Engineer: The target is a DUF6794 domain-containing protein, or possibly one domain of it: MNKFLTPDEIAAVVFSRMNESDLNAVRTDAPTAEDMIRYHHGIGTSIRNEFGLWDAGNPHVKVDAAPNAQGVIDDPMFPDQVSHEILKKVWALVQTKTAA

The starting antibody Fv, numbered sequentially along each chain, is: VH: EVQLQESGPSLVKPSQTLSLTCSVTGDSITSYDWSWIRKFPGNKLEYMGYIVSFSYENYHPSLKSRISITRDTSKNQHYLQLSSVTTEDTATYYCANVPFDYWGEGTLVTVSA VL: DIVLTQSPATLSVTPGDSVSLSCRASQSVYRKLHWYQQKSHESPRLLIKYASTRESGIPSRFSGSGSGTDFTLSINSVETEDFGMYFCQQEKSNDLTFGGGTKLEIK

Here is the predicted structure of the unmutated complex.
């Protein structure tokens, strides 16, 4: 079996763990998918560490991506960008679940 | 511009609960995640923790049993509660956003009988 | 917990000197390492984020380098307003930690 989950699989696992309070918080605090950036340092950090996004053997990331001229690492496979895409997928899943 | 100001008692007795308020102006508190940091005598900084919307626990491990960080969006404030304080909790307390580019002015809290 | 060890603990310099402050992490923090300055009776001020990116408004005499476990804050031609405490801080883990600090003092 592949050791590393795909971004879609990770989003599904994260979504499966969310209780109603978590769902309501996303609905209130992240009106758009891009607003999920607000979770980058919280659950985003947990995603990066739990699902092996800092592991150089993970085919879904590039942990050694180089910074651009402004000193920012903007490679779409850098763990930060991958976890942000995962958070946006979680956002999309939240939209499919109707609030009670 | 975003500005943060701590408020609360400057003196707390041992075993009581320390309660501090961070008042935010210049933006909505929903635009950032908020945290508390304290500076001990001797210039040591300690990140105390923050709370995000996912029932995600993010407190310093040594404080986990006695800390709570909460917010009130209608007042644009967030709060620290630290229970069962001892003299070792004497410190200057700062509120800050994550990743710590906005800081409050800090408030000294002394825990003394 | 990721332990950040700063050295030296105290650095006494004359204005105009160039200095380097060290921060070493107990495990790799990649580039998730930030530097702060705290002057007496002031709040900490972010200087350098992500190891080498200078925060807006920070003078060009401040620079950061390193990745992984070894990081350096450099100050070229120290000015009198630069003395105070300098802290590194990692955000690789949710248990955010600061280094013990380096005191930069005028000789």
């Amino acid at each position: 079996m592949n050791k590393f989950l795909t971004p879609d699989e990770i989003a599904a696992v994260v979504f499966s763990r969310m209780n109603e309070s978590d769902l309501n918080a996303v609905r209130t605090d992240a009106p758009t998918a891009e607003d999920m950036i607000r979770y980058h340092h919280g659950i985003g950090t947990s995603i990066r560490n739990e699902f092996g996004l800092w592991d150089a053997g993970n085919p879904h990331v590039k942990v050694d991506a180089a910074p651009n001229a402004q000193g920012v690492i903007d490679d779409p496979m850098f763990p930060d960008q991958v976890s942000h895409e995962i958070l946006k997928k979680v956002w999309a899943l939240v939209q499919t679940k109707t609030a009670a | 511009e975003v500005q943060l100001q701590e408020s609360g008692p400057s003196l707390v007795k041992p075993s009581q609960t320390l309660s501090l308020t961070c008042s935010v102006t210049g933006d909505s508190i929903t635009s950032y995640d908020w945290s508390w940091i304290r500076k001990f005598p001797g210039n040591k900084l300690e990140y105390m923790g923050y709370i995000v919307s996912f029932s995600y626990e993010n407190y310093h491990p040594s404080l986990k049993s006695r800390i709570s960080i909460t917010r009130d969006t209608s007042k644009n404030q967030h709060y620290l509660q630290l229970s069962s304080v001892t003299t070792e909790d004497t410190a200057t307390y700062y509120c800050a956003n994550v990743p710590f580019d906005y800081w409050g002015e800090g408030t000294l809290v002394t825990v003394s009988a | 917990d990721i332990v950040l060890t700063q050295s030296p603990a105290t650095l006494s310099v004359t204005p105009g000197d160039s200095v380097s402050l060290s921060c070493r992490a107990s495990q790799s923090v990649y580039r998730k390492l930030h530097w702060y300055q705290q002057k007496s009776h002031e709040s900490p001020r972010l200087l350098i984020k992500y190891a080498s990116t200078r925060e807006s408004g920070i003078p060009s005499r401040f620079s950061g380098s390193g990745s992984g476990t070894d990081f350096t804050l450099s100050i070229n031609s120290v000015e009198t307003e630069d003395f105070g405490m300098y802290f590194c801080q990692q955000e690789k883990s949710n248990d955010l930690t600061f280094g013990g600090g380096t005191k930069l003092e005028i000789k």

Analyst: All structures and outcomes here are computed predictions, unconfirmed by experiment.

Engineer: The first trial changes heavy-chain valine 98 to phenylalanine, light-chain tyrosine 30 to leucine and light-chain asparagine 94 to tryptophan. These contact target His41, Trp54 and Val63, and Thr45 and Ser46, respectively. Is the variant worse at binding?

Analyst: Yes, it is predicted to be far worse. No reliable pose emerges, so the cause is unclear. The starting design remains the current lead.

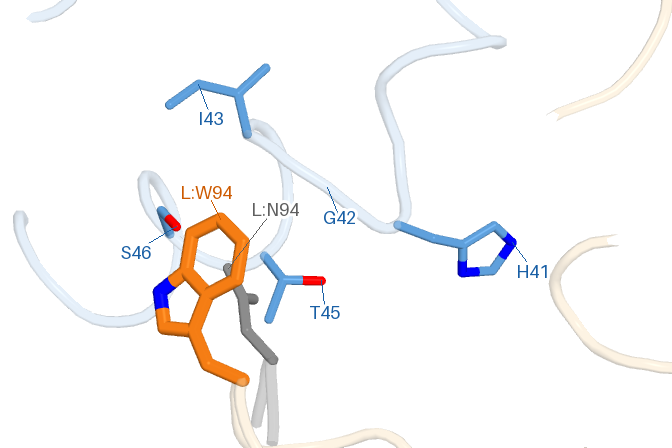
Light-chain asparagine 94 to tryptophan, overlaid on the earlier pose near target Thr45 and Ser46, with the old side chain gray, the new orange and target residues blue. These views use one predicted model apiece and draw its polar contacts as dashes; the discussion ignores those that don't recur across predictions.

Engineer: Heavy-chain Asp33, in CDR-H1, grazes target Arg38. Would aspartate 33 to glutamate improve the binder?

Analyst: Probably not; it looks unchanged and is not kept. The longer side chain reaches target Tyr39, without evident benefit.

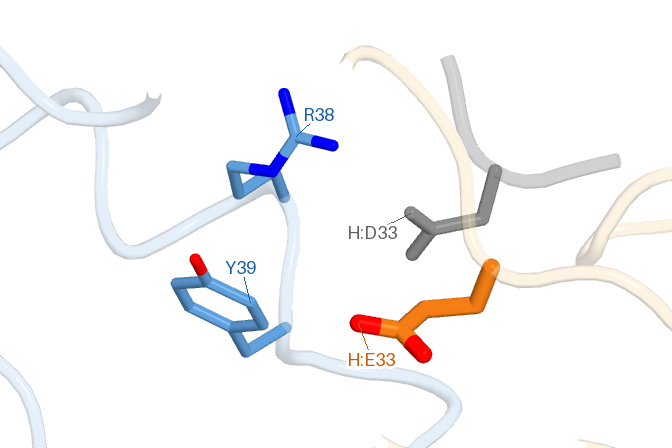
Heavy-chain aspartate 33 to glutamate, beside target Arg38 and Tyr39.

Engineer: Light-chain Tyr30, in CDR-L1, lies against target Trp54 and Val63 and hydrogen-bonds to the Trp54 backbone. Does tyrosine 30 to arginine reduce the hold?

Analyst: Yes, the predicted hold is reduced, and the pose becomes uncertain. That hydrophobic patch may prefer a ring to a flexible, charged side chain.

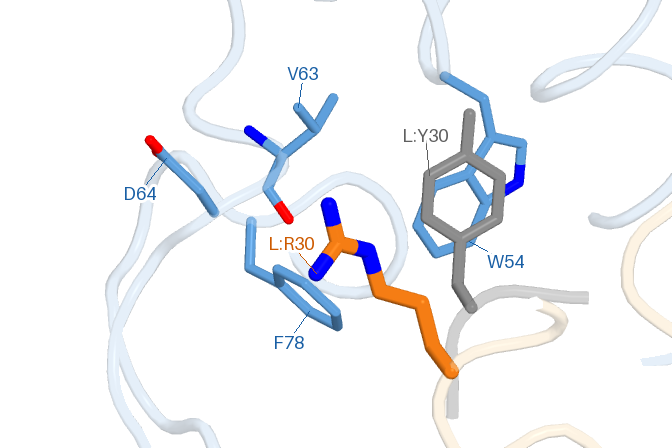
Light-chain tyrosine 30 to arginine, near target Trp54 and Val63.

Engineer: Heavy-chain Ser55, in CDR-H2, makes a backbone hydrogen bond to target Asp22. Suppose we change serine 55 to glycine. Is the binder poorer?

Analyst: No, it is predicted to be better and becomes the current lead. Gly55 hardly meets Asp22, but heavy-chain Tyr32, Tyr50 and Tyr56 gain hydrogen bonds to target Arg38, Ile43 and Glu50, respectively. Glycine's backbone freedom may let the loop settle.

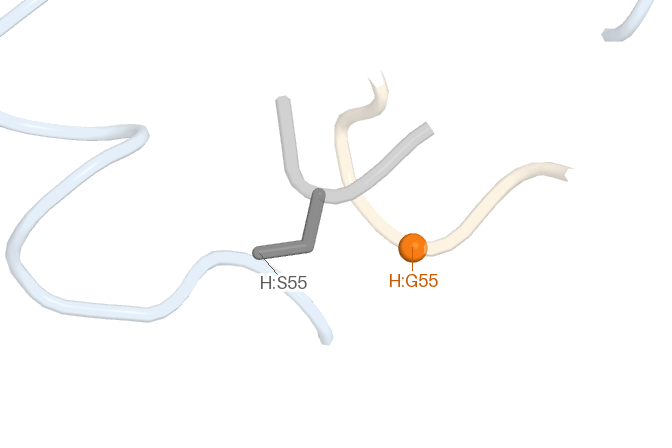
Heavy-chain serine 55 to glycine, with the old binder overlaid on the new pose.

Engineer: Heavy-chain Asp33 now forms a salt bridge with target Arg38. Is aspartate 33 to glutamate predicted to bind more strongly in this setting?

Analyst: Yes, it appears to, and it is kept. Glu33 only brushes target Arg38 and Tyr39, and heavy-chain Tyr50 loses its new bond, so the contacts don't explain the gain. The replacement's value seems to depend on its surroundings.

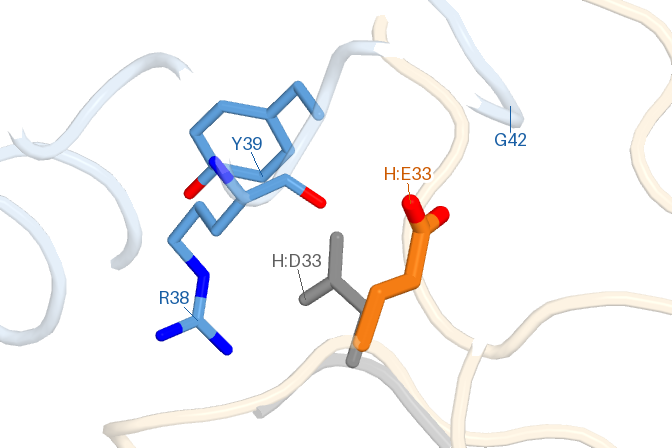
Heavy-chain aspartate 33 to glutamate, near target Arg38, Tyr39 and Gly42.

Engineer: Take heavy-chain isoleucine 29 to alanine, heavy-chain serine 53 to threonine and light-chain serine 93 to proline. The originals only skim target Arg38, Ile43, and Thr45 and Asn49, respectively. Is affinity intact?

Analyst: No, predicted affinity drops sharply, with no dependable pose. Residues with little contact may still shape their loops.

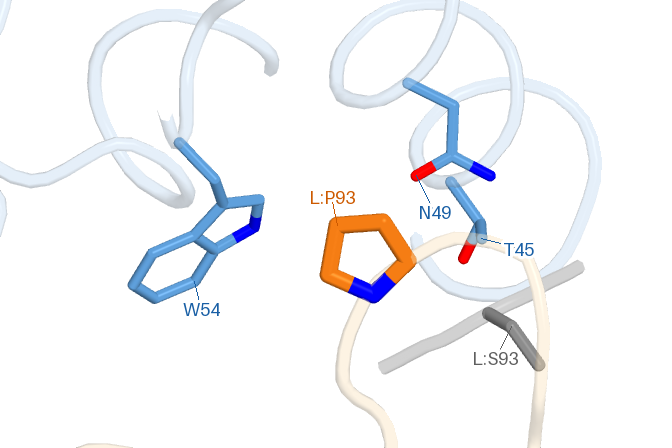
Light-chain serine 93 to proline, near target Thr45, Asn49 and Trp54.

Engineer: Now heavy-chain tyrosine 32 to phenylalanine, tyrosine 56 to asparagine and valine 98 to threonine. Tyr32's backbone bonds to target Arg38, and Val98 rests on His41. Tyr56 bonds to target Arg17 and Glu50 and covers Ile43, Ser46 and Ile47. Is this worse than the current lead?

Analyst: Yes, far worse in the prediction. Asn56 offers only a hydrogen bond to target Ser46, and the other two make faint contact. Losing the broad Tyr56 ring plausibly contributes, though it isn't isolated.

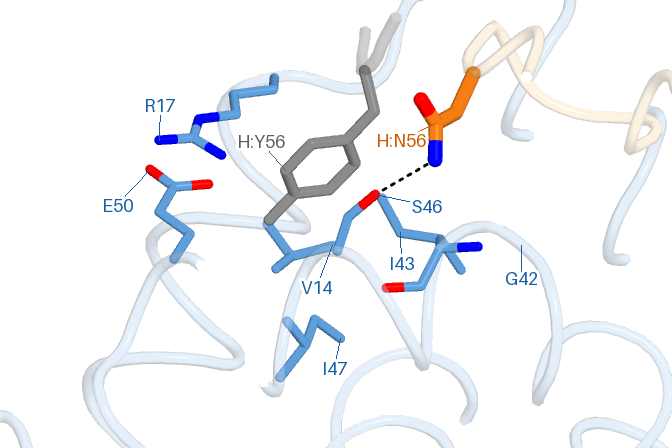
Heavy-chain tyrosine 56 to asparagine, near target Arg17, Ile43, Ser46, Ile47 and Glu50.

Engineer: Light-chain Lys32, in CDR-L1, leans on target Trp54 and pairs with Asp80, but sits near positive Arg48. Would lysine 32 to glutamate help?

Analyst: Probably, yes; it is predicted to improve and is carried forward. Glu32 keeps the Trp54 contact but faces a like charge in Asp80. Relieving repulsion from Arg48 may outweigh that, although heavy-chain contacts also shift.

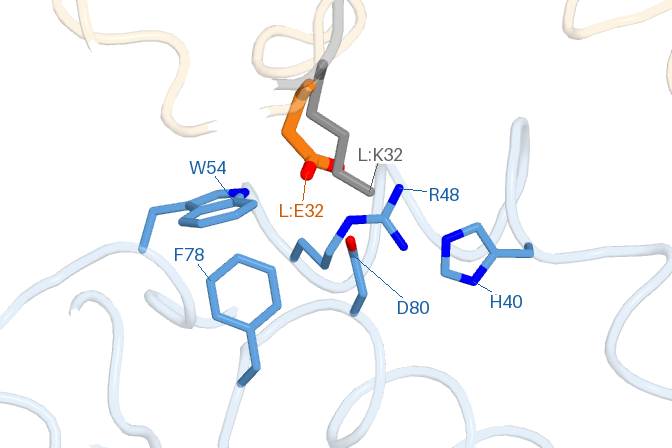
Light-chain lysine 32 to glutamate, among target Arg48, Trp54 and Asp80.

Engineer: Consider heavy-chain tyrosine 56 to proline, with light-chain arginine 31 to leucine and tyrosine 50 to lysine. Tyr56 still bonds to target Arg17 and Glu50, Arg31 contacts target Gly71 and Ile73, and Tyr50 bonds to target His40 and His41. Does the hold weaken?

Analyst: Yes, the modelled hold falls greatly. Pro56 has no stable contact, Leu31 keeps only Ile73, and Lys50 pairs with target Asp80. That salt bridge apparently cannot offset the combined losses.

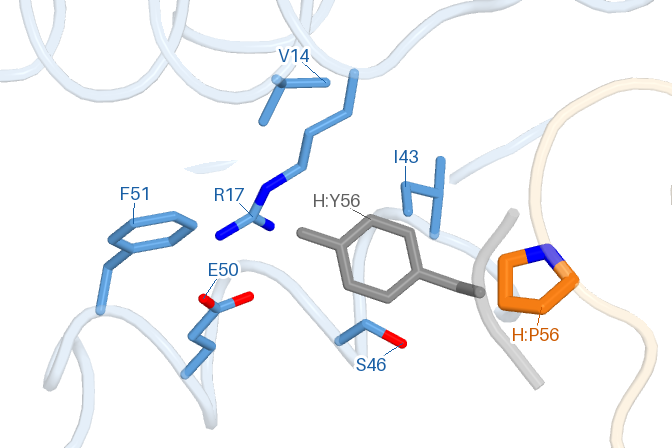
Heavy-chain tyrosine 56 to proline, near target Arg17, Ile43, Ser46 and Glu50.

Engineer: Suppose we combine heavy-chain serine 53 to glycine and valine 98 to leucine with light-chain aspartate 95 to proline. Ser53 grazes target Asp22 and Ile43, Val98 meets target His41 from CDR-H3, and Asp95 has no lasting contact. Is the binder poorer?

Analyst: No, it is predicted to be better, and all three enter the current lead. Their own contacts change little, while light-chain Asn94 gains hydrogen bonds to target Ser46 and Asn49, and light-chain Tyr50 loosens from the histidines. Altered loop shapes may be responsible, but no single replacement can take credit.

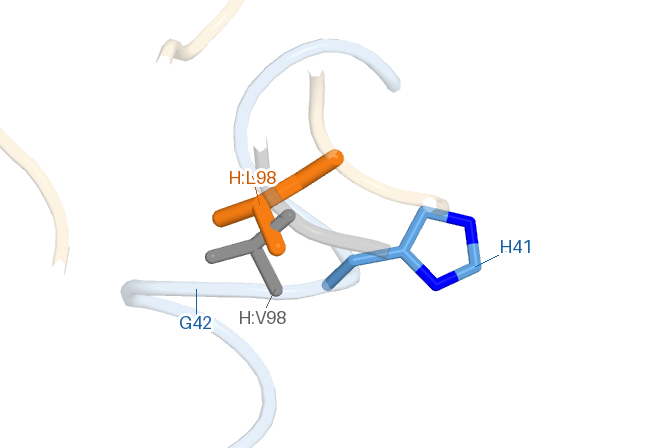
Heavy-chain valine 98 to leucine, beside target His41 and Gly42.

Engineer: Next come heavy-chain tyrosine 32 to glycine, and light-chain glutamate 91 to serine and asparagine 94 to arginine. Tyr32 brushes target Arg38. In CDR-L3, Glu91 hydrogen-bonds to target His41 and pairs with Arg48, while Asn94 holds Ser46 and Asn49. Is predicted binding stronger?

Analyst: No, it appears much weaker. Arg94 bonds to target Gly42 and Ser46, but Gly32 and Ser91 scarcely reach the target. The lost salt bridge is one suspect.

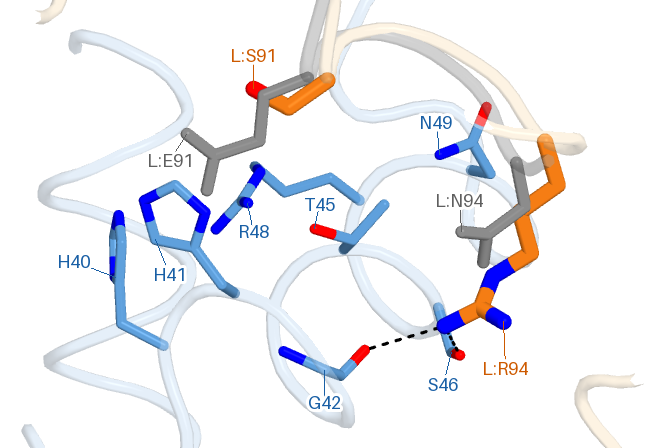
Light-chain asparagine 94 to arginine and glutamate 91 to serine, near target His41, Gly42, Ser46 and Arg48.

Engineer: Does light-chain glutamate 91 to serine alone, at that His41 and Arg48 site, leave affinity intact?

Analyst: No, predicted affinity drops steeply. Ser91 only skims target Thr45 and Arg48. Short and uncharged, it probably cannot span both partners, and this replacement could by itself account for the previous trial's decline.

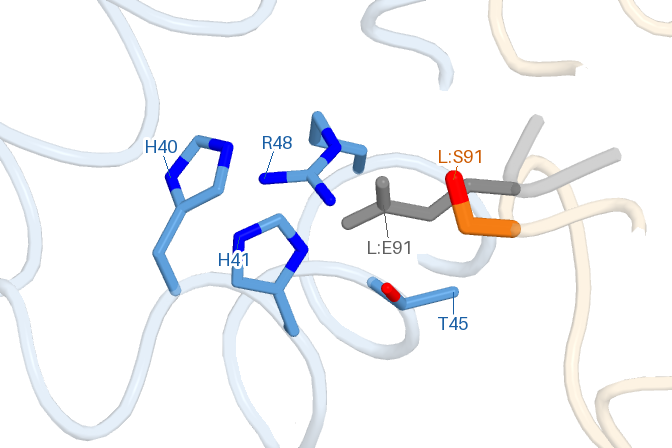
Light-chain glutamate 91 to serine, near target His41, Thr45 and Arg48.

Engineer: Take heavy-chain valine 52 to isoleucine and phenylalanine 54 to lysine, plus light-chain glutamate 91 to leucine. Val52 has no consistent contact, Phe54 nestles among target Met18, Asp22, Val26, Tyr39 and Ile43, and Glu91 holds His41 and Arg48. Is this variant worse?

Analyst: Yes, it is predicted to be far worse. Ile52 reaches target Tyr39 and Ile43, but Lys54 makes only a backbone bond to target Ser21. Leu91 touches His41 without the polar bonds. Losing either the hydrophobic packing or the salt bridge could be costly.

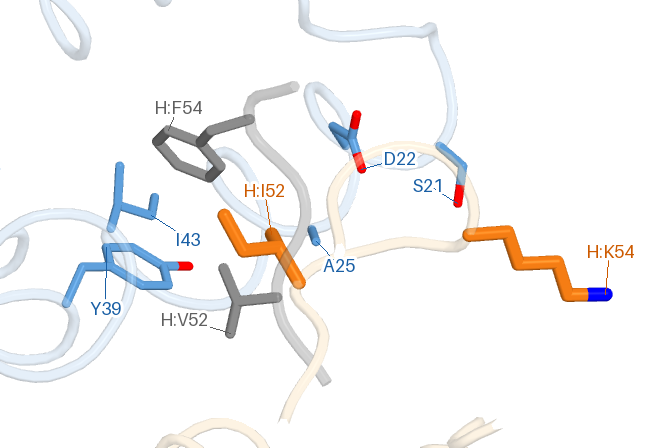
Heavy-chain phenylalanine 54 to lysine and valine 52 to isoleucine, with the old binder overlaid on the new pose near target Ser21, Asp22, Tyr39 and Ile43.

Engineer: Would heavy-chain glutamate 33 to aspartate and glycine 53 to phenylalanine, with light-chain tyrosine 50 to lysine, improve things? Glu33 rests on target Tyr39, Gly53 grazes target Asp22 and Ile43, and Tyr50 skims target His40, His41 and Asp80.

Analyst: Probably not; predicted binding looks worse. Asp33 and Lys50 form salt bridges with target Arg38 and Asp80, respectively, and Phe53 lies against Tyr39 and Ile43. These added contacts don't explain the decline.

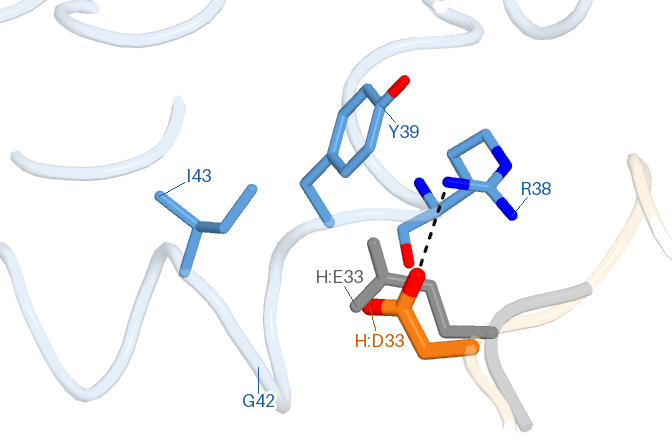
Heavy-chain glutamate 33 to aspartate, near target Arg38 and Tyr39.

Engineer: Heavy-chain Phe54 occupies that largely hydrophobic patch around target Met18, Val26 and Tyr39. Does phenylalanine 54 to tyrosine reduce the hold?

Analyst: Yes, the predicted hold is reduced. Tyr54 keeps most contacts but loses target Tyr39. The added hydroxyl may fit poorly there and displace the ring.

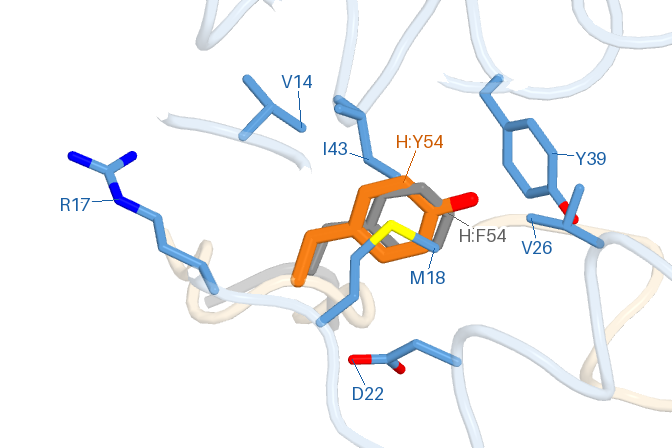
Heavy-chain phenylalanine 54 to tyrosine, among target Met18, Asp22, Val26, Tyr39 and Ile43.

Engineer: Which design is best overall?

Analyst: The current lead, with heavy-chain Glu33, Gly53, Gly55 and Leu98, and light-chain Glu32 and Pro95. It is predicted to bind far better than the start, with a confidently modelled interface: VH: EVQLQESGPSLVKPSQTLSLTCSVTGDSITSYEWSWIRKFPGNKLEYMGYIVGFGYENYHPSLKSRISITRDTSKNQHYLQLSSVTTEDTATYYCANLPFDYWGEGTLVTVSA VL: DIVLTQSPATLSVTPGDSVSLSCRASQSVYRELHWYQQKSHESPRLLIKYASTRESGIPSRFSGSGSGTDFTLSINSVETEDFGMYFCQQEKSNPLTFGGGTKLEIK

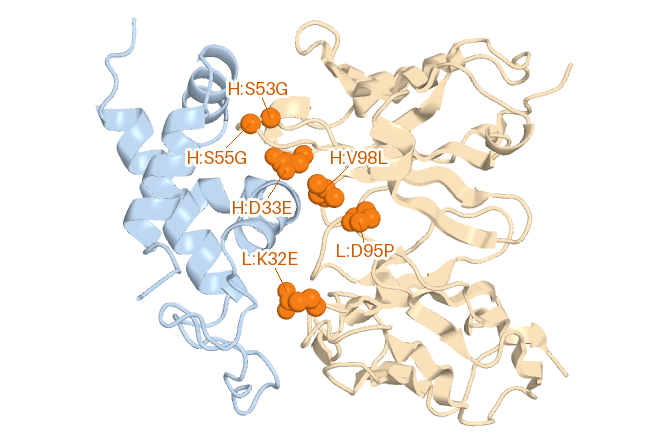
The final complex, with the target pale blue, the binder pale orange and side chains differing from the start as orange spheres.

Engineer: What does this target want from a binder?

Analyst: The predictions favor phenylalanine at heavy-chain 54 for the hydrophobic patch around target Met18, Val26 and Tyr39. They favor glutamate at light-chain 91 to span target His41 and Arg48, and tyrosine at light-chain 30 against target Trp54. Tyrosine at heavy-chain 56 also seems valuable along target Ile43 to Glu50, although it is only replaced in combinations.

Around those anchors, they favor flexible glycine at heavy-chain 55, glutamate at heavy-chain 33 once that glycine is present, and glutamate over lysine at light-chain 32. Heavy-chain Gly53 and Leu98 and light-chain Pro95 are supported only as a set. Avoid adding polarity at heavy-chain 54, shortening and neutralizing light-chain Glu91, or putting arginine at light-chain 30, and don't assume that an extra salt bridge improves predicted binding.